# Side-chain replacements in a minibinder for a Providencia helix-turn-helix protein

A tyrosine on one helix, with arginines and a lysine nearby, marks the site studied here on a DNA-binding helix-turn-helix protein from Providencia. The binder is a 94-residue minibinder. Every structure below is predicted, and every verdict on binding is computed from those structures rather than measured.

Target sequence: MEYRSMSSDVLVTTLIGNKIKGLRRDAGYTAVEFAQLIGCKSAQQLYRYERGINKIDIDTLVSALKILRVDIKEFFNEVMWEIQ

Starting binder sequence: NLLDLIKGLSPKGKRLFNKAKRNRKKLVKEQKLSGEEARVSFEAMVKQVARVSKKLAAQEAETGEELTEEELSELAEEIAKKAVRAAKAAVAAQ

Backbone model:
Amino acid sequence: MEYRSMSSDVLVTTLIGNKIKGLRRDAGYTAVEFAQLIGCKSAQQLYRYERGINKIDIDTLVSALKILRVDIKEFFNEVMWEIQ
Amino acid sequence: NLLDLIKGLSPKGKRLFNKAKRNRKKLVKEQKLSGEEARVSFEAMVKQVARVSKKLAAQEAETGEELTEEELSELAEEIAKKAVRAAKAAVAAQ
């Protein structure tokens, strides 16, 4: 999906969200159950984080990576690779 | 019993069910599921739709926001994938 590029912060937010979505789906979690596990209010809020429409807060991001059992350093290495 | 779960779904729950059913059929063909895997995946799918529909309604009532049609379709795909994955694991454990 193509979206308007506005700033590097928006691009990073979208990349982080997209990667969380991929990891979540690969782990076999539905959006409804994953939202509950990481403390999101709803599947809709989670989907908006995953598309970069809403900026994910650090506490929620850390919770997501813990549930997914993903090393945070490795996660951000991949994000930084993709923006280069 | 599965029929009762399906009949008890809300209109949105029935839309979710129909979307998940189509996705499950596609996965059965693509992954060449056995007859037993296919049967178990259908049961798992119906139970997941019923559970997810109830949770989704509660979340929507609390937040006042609804999923878009695209998001509902995405959720249906996720349910179908989860159901097929669970069915393959369950049959393999027999």
């Amino acid at each position: 999906m193509e979206y308007r590029s506005m700033s590097s912060d928006v691009l990073v937010t979208t990349l982080i969200g997209n990667k969380i979505k991929g990891l979540r789906r690969d782990a076999g979690y539905t959006a409804v159950e994953f939202a509950q596990l990481i403390g999101c209010k709803s599947a809709q809020q989670l989907y908006r984080y995953e598309r970069g429409i809403n900026k994910i807060d650090i506490d929620t991001l850390v919770s997501a990576l813990k549930i997914l059992r993903v090393d945070i350093k490795e996660f951000f290495n991949e994000v930084m690779w993709e923006i280069q | 019993n599965l029929l009762d779960l399906i009949k008890g779904l809300s209109p949105k729950g029935k839309r979710l069910f129909n979307k998940a059913k189509r996705n499950r059929k596609k996965l059965v063909k693509e992954q060449k599921l056995s007859g037993e895997e296919a049967r178990v995946s259908f049961e798992a799918m119906v139970k997941q739709v019923a559970r997810v529909s109830k949770k989704l309604a509660a979340q929507e009532a609390e937040t006042g926001e609804e999923l878009t049609e695209e998001e509902l379709s995405e959720l249906a795909e996720e349910i179908a994938k989860k159901a097929v994955r669970a069915a393959k694991a369950a049959v393999a454990a027999q």

That tyrosine is target Tyr47. In the starting design, binder helix 4 lies against it and offers glutamates to the target's Lys21, Arg24, Arg25 and Arg51. Binder helix 3 covers target Val32 and Gln36, while the loop between the two helices passes target Gln44 and Arg48. Each variant is made from the current lead, the best design so far, and compared with it.

## Lys55→Ile

Lys55→Ile, in binder helix 3, is predicted to boost binding. The lysine rests against target Val32 and Gln36 and hydrogen-bonds to Gln36. Isoleucine gives up the hydrogen bond but keeps both neighbours. A compact nonpolar side chain probably suits the surface beside Val32 better than a flexible, charged one. Ile55 is carried forward.

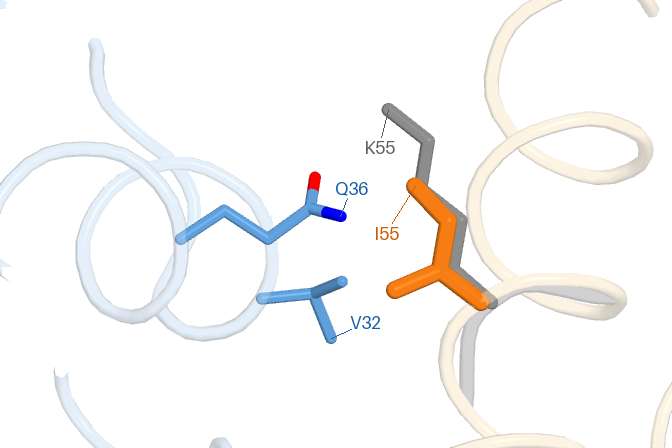
Binder Lys55→Ile beside target Val32 and Gln36, with the old side chain in gray, the new one in orange and target residues in blue. Dashes in these pictures mark polar contacts in a single prediction; a bond that most other predictions lack is treated as absent in the text.

## Glu74→Asp

Predicted binding is about the same with Glu74→Asp in binder helix 4. Either acid forms a salt bridge with target Lys21 and lies against target Tyr47, so a side chain shorter by one carbon seems adequate in this setting. The current lead keeps Glu74.

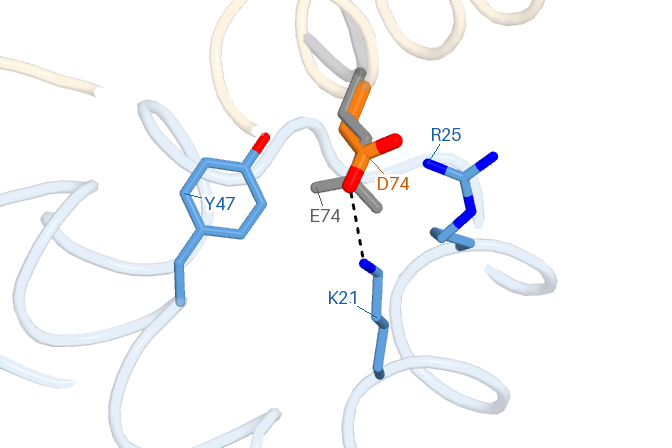
Binder Glu74→Asp with target Lys21, Arg25 and Tyr47.

## Leu67→Phe

Leu67→Phe, in the binder's loop, makes a far poorer predicted binder. Leucine fits against target Ala43, Gln44 and Tyr47, whereas phenylalanine meets only Ala43 and Gln44. Farther away, binder Arg85 loses a hydrogen bond to the backbone of target Ala27. Both side chains are hydrophobic, so shape is the likely problem: the rigid ring may not settle beside the tyrosine. Leu67 stays.

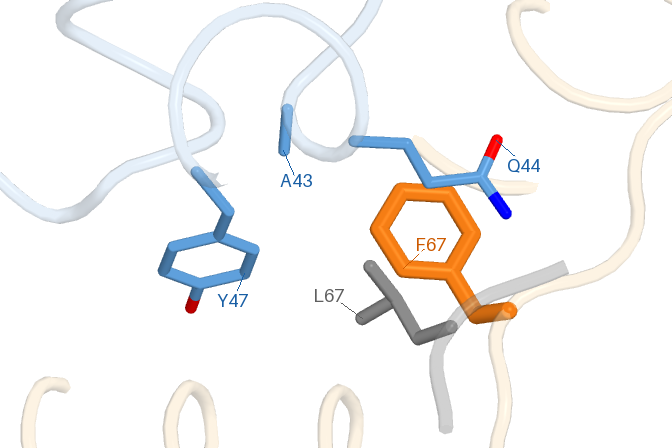
Binder Leu67→Phe near target Ala43, Gln44 and Tyr47.

## Glu74→Arg

The charge reversal Glu74→Arg is predicted to diminish binding sharply. The binder's glutamate pairs with target Lys21 and touches Tyr47, but the arginine variant cannot be placed reliably on the target, so its contacts are unknown. Repulsion from target Lys21, Arg24 and Arg25 is a plausible cause, consistent with the tolerance for aspartate. The replacement is dropped.

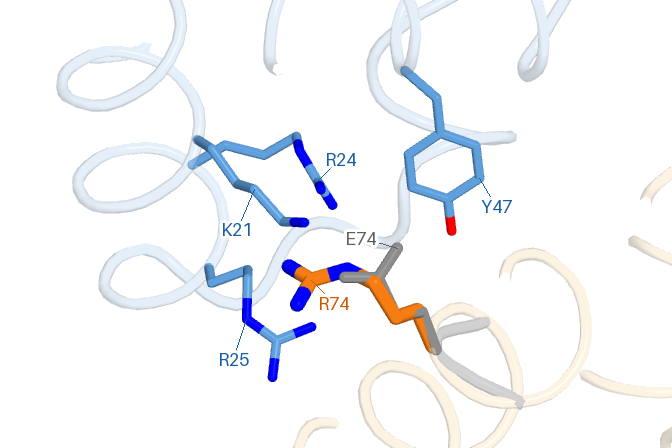
Binder Glu74→Arg, laid onto the earlier design's pose, with target Lys21, Arg24, Arg25 and Tyr47.

## Leu75→Asn

With Leu75→Asn in helix 4, the design is a better predicted binder. Leucine offers a nonpolar contact with target Val32. Asparagine instead hydrogen-bonds to the backbone of target Ala31 and Val32, and to Tyr47. Its small amide appears to satisfy polar groups for which leucine has no partner atoms.

The surroundings shift too. Binder Val52 and Ile55 now meet target Glu33, and binder Leu56 reaches target Val32. In exchange, binder Glu74 stops resting against target Tyr47, binder Lys82 loses its salt bridge to Glu33, and binder Arg85 releases the Ala27 backbone. The current lead now carries Ile55 and Asn75.

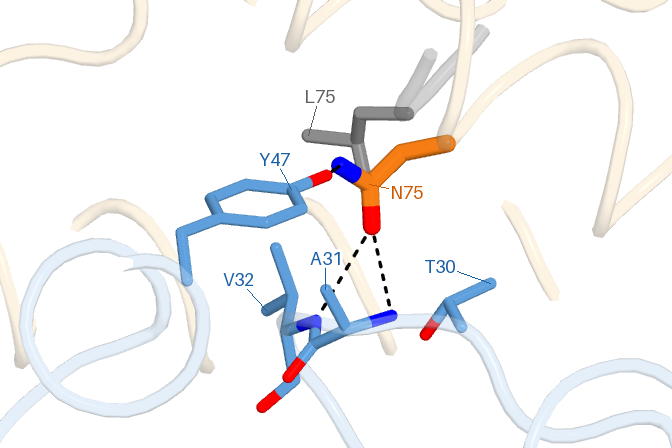
Binder Leu75→Asn among target Thr30, Ala31, Val32 and Tyr47.

## Gln48→Ser

Gln48→Ser, in binder helix 3, leaves predicted binding essentially unchanged. Glutamine lies against target Glu33 and hydrogen-bonds to it, while the shorter serine hardly reaches it. Contacts between binder Ile55 and target Glu33, and between binder Lys82 and target Gly28, also lapse. The hydrogen bond may be worth little because water can replace it. Gln48 is retained.

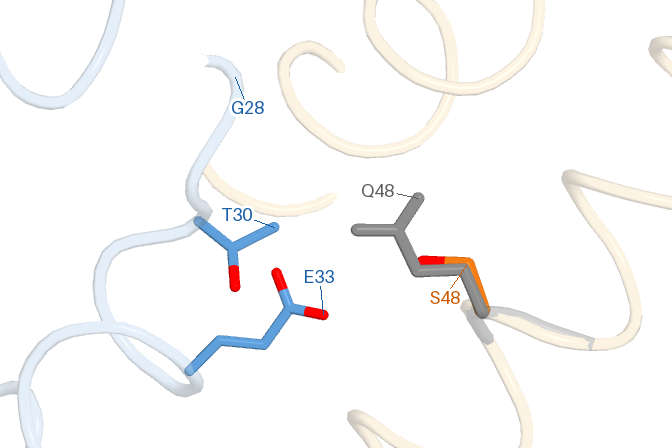
Binder Gln48→Ser with target Gly28, Thr30 and Glu33.

## Ile55→Pro and Glu71→Met

Together, Ile55→Pro in helix 3 and Glu71→Met in helix 4 give a much poorer predicted binder. Proline keeps contact with target Val32 but loses Glu33 and Gln36. Methionine stays against target Tyr47 and adds a backbone hydrogen bond to it, but cannot make the salt bridge to target Arg51, which binder Glu74 picks up. Along helix 3, binder Val52, Gln59 and Thr63 also lose target contacts.

Proline lacks the backbone NH that a helix uses and may distort it, although this variant cannot separate that effect from the lost charge. Neither replacement is kept.

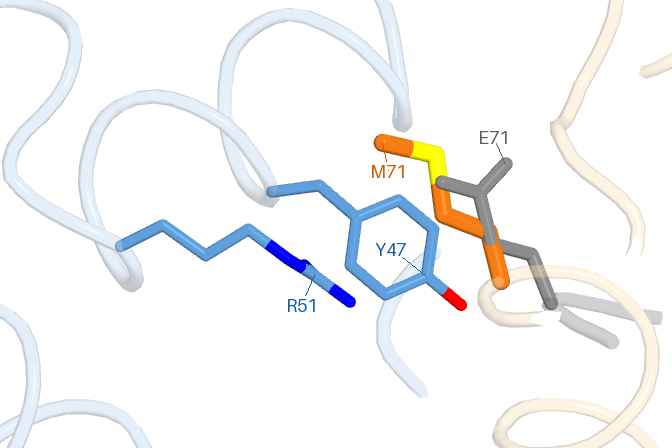
Binder Glu71→Met beside target Tyr47 and Arg51.

## Gln59→Leu

Gln59→Leu, in binder helix 3, is predicted to diminish binding greatly. Glutamine hydrogen-bonds to the backbone of target Val32 and Ala43 while leaning on Ser42, and leucine preserves only the Ser42 contact. Binder Glu65 gains a hydrogen bond to Ser42, but binder Glu74 loses its links to target Arg25 and Tyr47. The amide probably anchors the helix in a way that similar nonpolar bulk cannot. Gln59 stays.

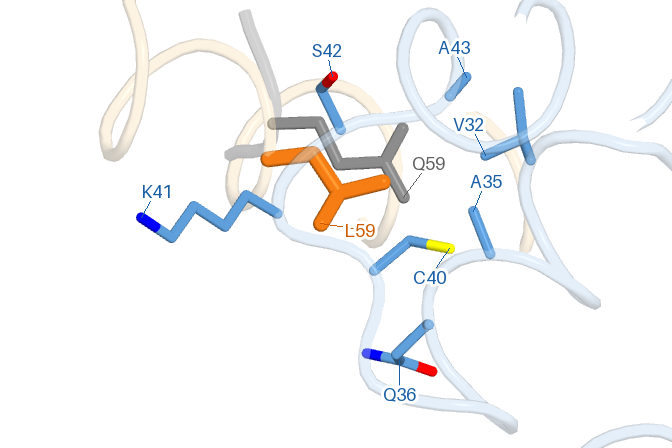
Binder Gln59→Leu amid target residues including Val32, Gln36, Ser42 and Ala43.

## Glu66→Pro and Glu74→Asp

The variant combining Glu66→Pro in the loop with Glu74→Asp in helix 4 is a far poorer predicted binder. Proline preserves the backbone hydrogen bond to target Gln44. In the current lead, Glu74 forms salt bridges with target Lys21 and Arg25 and a hydrogen bond with Tyr47, while Asp74 merely grazes the tyrosine.

Aspartate is neutral in the earlier Leu75 background, so either reach matters more alongside Asn75, or proline alters the loop, or both contribute. The pair is set aside.

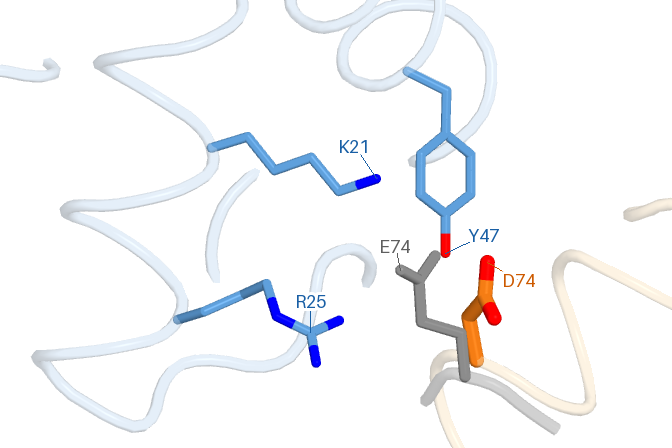
Binder Glu74→Asp near target Lys21, Arg25 and Tyr47.

## Glu62→Gly and Glu65→Lys

Pairing Glu62→Gly in binder helix 3 with Glu65→Lys in the loop is predicted to diminish binding severely. Glu62 only brushes target Lys41, and glycine makes no lasting contact. Glu65 lies against target Gln44 and forms a salt bridge with target Arg48, whereas lysine loses the bridge and scarcely meets Gln44. Binder Glu74 also loses its hydrogen bond to target Tyr47. A positive charge near Arg48 is probably unfavorable, and glycine may loosen the helix as well. The current lead is unchanged.

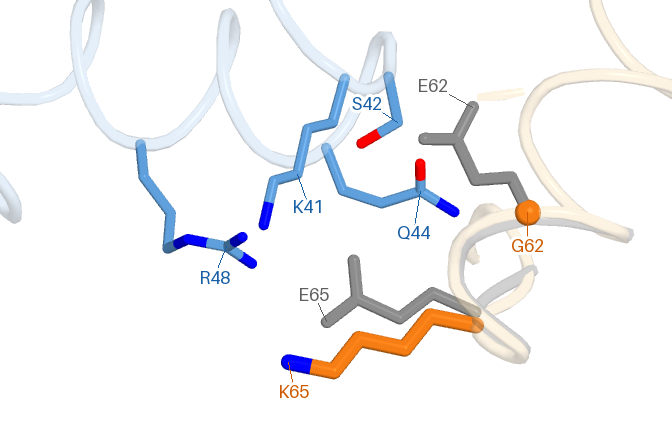
Binder Glu65→Lys and Glu62→Gly with target Lys41, Ser42, Gln44 and Arg48.

## Glu62→Arg and Glu71→Tyr

Glu62→Arg in helix 3 and Glu71→Tyr in helix 4 yield a much poorer predicted binder. Arginine gains a hydrogen bond to the backbone of target Lys41. Tyrosine spreads across target Gln44, Tyr47 and Arg51, with a backbone hydrogen bond to Tyr47, but lacks glutamate's salt bridge to Arg51.

Binder Glu70 takes up that arginine, and binder Leu67 and Thr68 add contacts. Meanwhile binder Ile55, Glu66 and Glu74 lose links to target Glu33, Gln44 and Arg25, respectively. These mixed changes do not clearly explain the result, though making the binder more positive near a basic surface may matter. Both replacements are dropped.

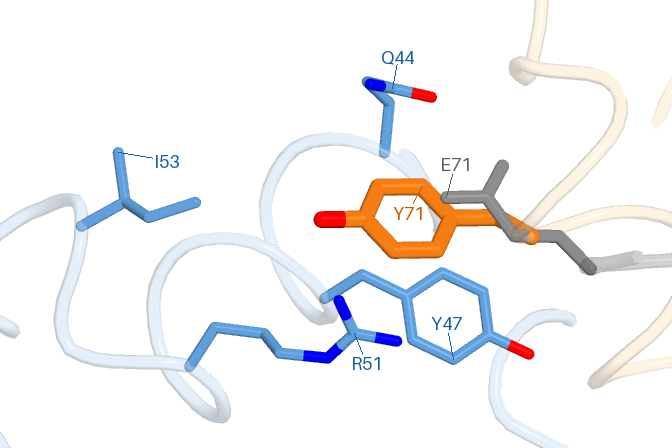
Binder Glu71→Tyr with target Gln44, Tyr47, Arg51 and Ile53.

## Gln59→Ile

Gln59→Ile, in binder helix 3, is predicted to diminish binding steeply. No dependable arrangement of the complex emerges, so there are no new contacts to read. Isoleucine has no side-chain group that could reproduce glutamine's hydrogen bonds to the backbone of target Val32 and Ala43, a likely shortcoming that it shares with leucine. The current lead stands.

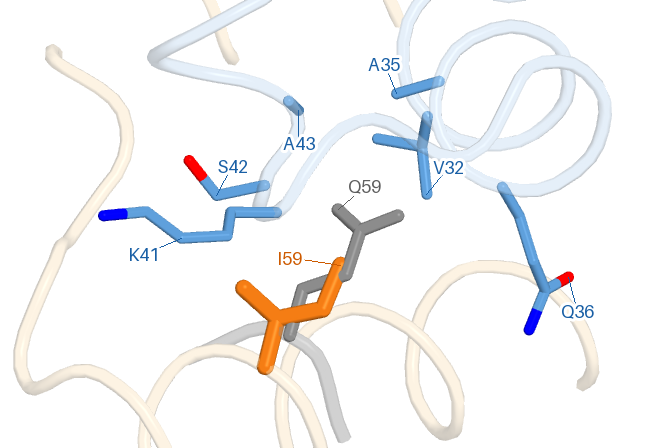
Binder Gln59→Ile with target Val32, Ala35, Gln36, Lys41, Ser42 and Ala43.

## Gln59→Val

At the same position, Gln59→Val produces a far poorer predicted binder. Its placement on the target is also uncertain. Since the smaller valine fares badly along with leucine and isoleucine, the missing amide is a more convincing explanation than crowding. Glutamine remains.

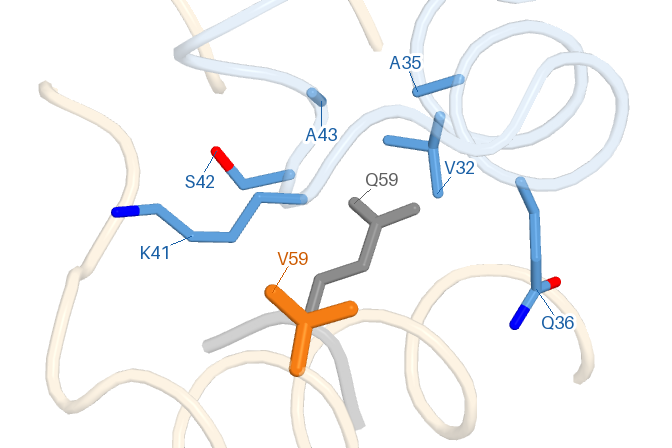
Binder Gln59→Val near target residues including Val32, Ser42 and Ala43.

## Glu71→Leu

On its own, Glu71→Leu in binder helix 4 is predicted to diminish binding greatly. Leucine maintains contact with target Tyr47 but forfeits the salt bridge to target Arg51. Among other shifts, binder Glu74 and Asn75 lose their hydrogen bonds to Tyr47. New salt bridges from binder Glu70 to target Arg51 and from binder Lys82 to target Glu33 apparently do not compensate. Glu71 may help hold the helix in position over the tyrosine, and it stays.

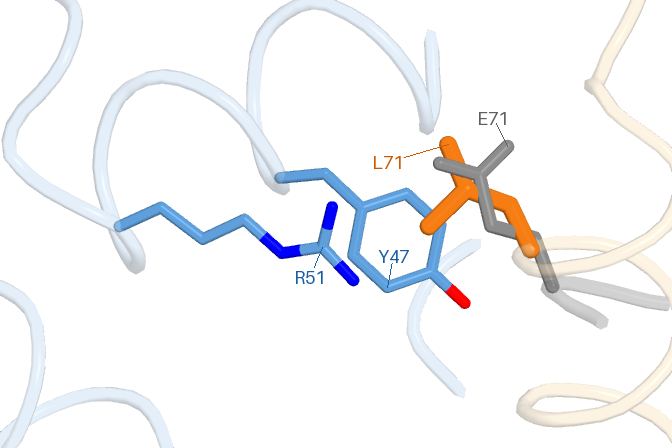
Binder Glu71→Leu next to target Tyr47 and Arg51.

## Ile55→Met and Leu56→Phe

The neighbouring helix 3 replacements Ile55→Met and Leu56→Phe make a much poorer predicted binder. In the current lead both residues touch target Val32, and Ile55 also meets target Glu33 and Gln36. The variant's modelled complex is too uncertain to interpret. Longer or bulkier side chains may overfill this small patch, but neither can be singled out, and neither is kept.

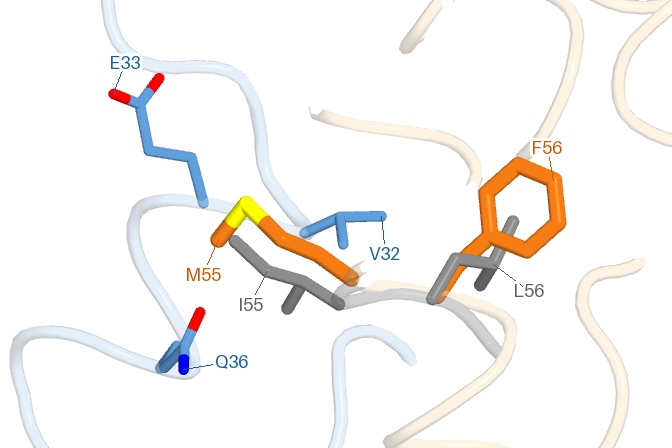
Binder Ile55→Met and Leu56→Phe with target Val32, Glu33 and Gln36.

## Glu65→His

In the binder's loop, Glu65→His is predicted to diminish binding sharply. Histidine still lies against target Gln44, but the salt bridge to target Arg48 disappears. Binder Glu66 and Glu74 lose their hydrogen bonds to target Gln44 and Tyr47, respectively, and contacts around target Val32 and Glu33 rearrange. Histidine is mostly uncharged at neutral pH, which suggests that touching Gln44 is insufficient without the negative charge. Glu65 is retained.

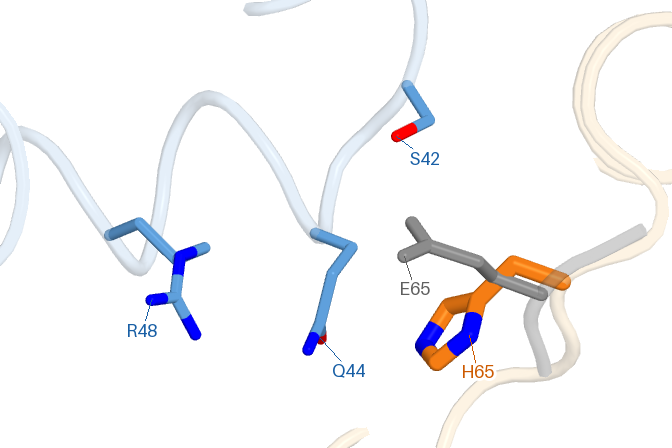
Binder Glu65→His beside target Ser42, Gln44 and Arg48.

## Glu65→Gln

Glu65→Gln leaves the design a far poorer predicted binder. Glutamine makes no salt bridge with target Arg48 and only skims Gln44, and binder Glu74 again loses its hydrogen bond to target Tyr47. Because glutamine is nearly the same shape as glutamate, this is the clearest sign that charge matters here, in agreement with the histidine and lysine variants. The current lead keeps the acid.

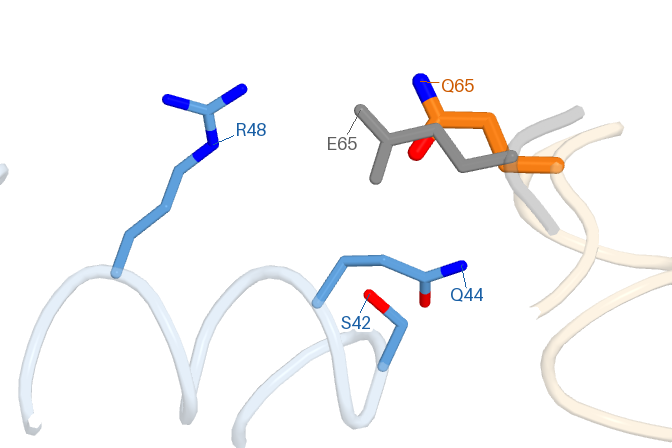
Binder Glu65→Gln with target Ser42, Gln44 and Arg48.

## Val40→Leu and Glu66→Lys

With Val40→Leu in binder helix 3 and Glu66→Lys in the loop, predicted binding holds roughly level. Neither residue at position 40 makes a persistent target contact. Position 66 hydrogen-bonds to target Gln44 through its backbone in both designs, which probably explains why reversing its charge is tolerated. The pair is not carried forward.

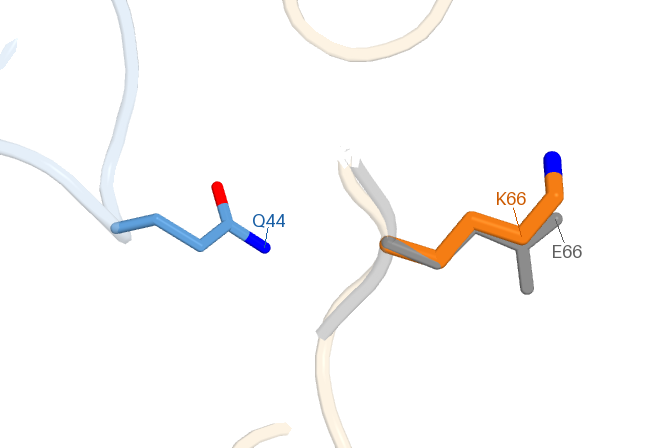
Binder Glu66→Lys beside target Gln44.

## Glu66→Tyr and Glu78→Val

Glu66→Tyr in the binder's loop, combined with Glu78→Val in helix 4, is predicted to boost binding. Tyrosine loses the backbone hydrogen bond to target Gln44 and makes only glancing contact. Glu78 forms salt bridges with target Arg24 and Arg25, touches Arg25 and Thr30, and hydrogen-bonds to the Ala31 backbone. Valine gives up the polar links and nestles against target Arg25, Gly28, Tyr29 and Thr30.

Binder Glu71 gains a backbone hydrogen bond to target Tyr47 and closer contact with target Arg51. Binder Glu74 now rests against target Lys21 without a salt bridge, and binder Ile55 leaves target Glu33. Valine's fit against the target loop may outweigh the lost charge pairs, but neither replacement is tested alone. Both are carried forward.

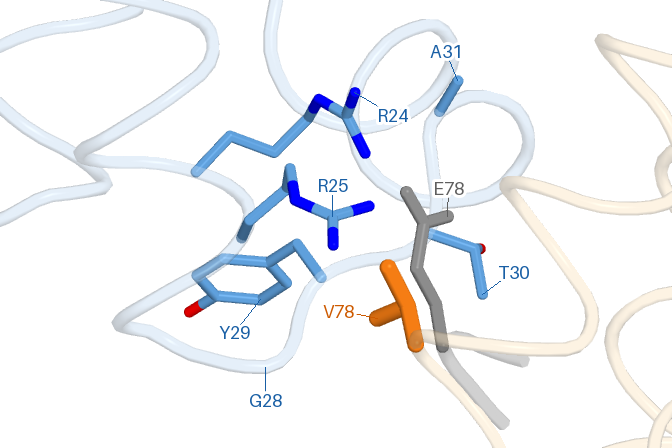
Binder Glu78→Val with target Arg24, Arg25, Gly28, Tyr29, Thr30 and Ala31.

## Lys55→Ile, Glu66→Tyr, Leu75→Asn and Glu78→Val together

The best design of the series carries these four replacements. It is a far better predicted binder than the starting design, and its interface is modelled with confidence.

Final binder sequence: NLLDLIKGLSPKGKRLFNKAKRNRKKLVKEQKLSGEEARVSFEAMVKQVARVSKILAAQEAETGEYLTEEELSENAEVIAKKAVRAAKAAVAAQ

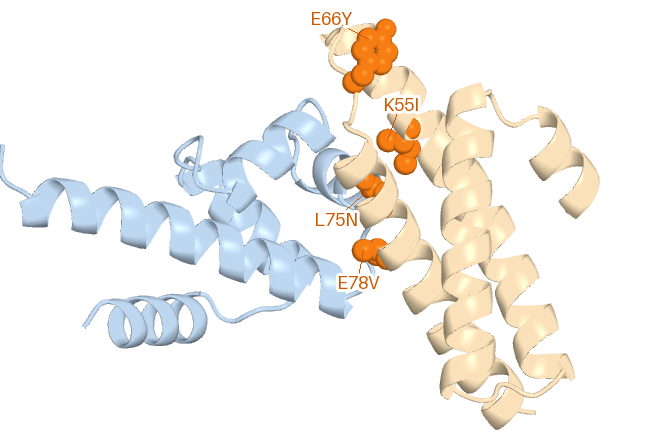
The whole final complex, with the target in pale blue, the binder in pale orange and the side chains that differ from the start as orange spheres.

## What this target wants from a binder

The predictions favor amides where the target exposes its backbone. Binder Gln59 reaches the backbone of target Val32 and Ala43, and binder Asn75 bonds to that of Ala31 and Val32 as well as to Tyr47. The nonpolar alternatives tried at both positions fare worse.

Around these, the predictions favor glutamates facing basic residues: binder Glu65 for target Arg48, binder Glu71 for target Arg51, and binder Glu74 for the target's Lys21, Arg24 and Arg25 cluster. Moderately sized aliphatic side chains complete the interface, with binder Val52, Ile55 and Leu56 around target Val32, and binder Leu67 against target Gln44 and Tyr47. Binder Val78 fits the target loop from Gly28 to Thr30, though its predicted benefit is seen only together with Tyr66. Binder positions 40, 48 and 66 appear more permissive.

The models argue against removing the charge at binder position 65 or 71, reversing it at 74, replacing the amide at 59 with a hydrocarbon, or putting phenylalanine at 67. Proline at 55 and added bulk at 55 and 56 also look unfavorable, on the weaker evidence of paired replacements.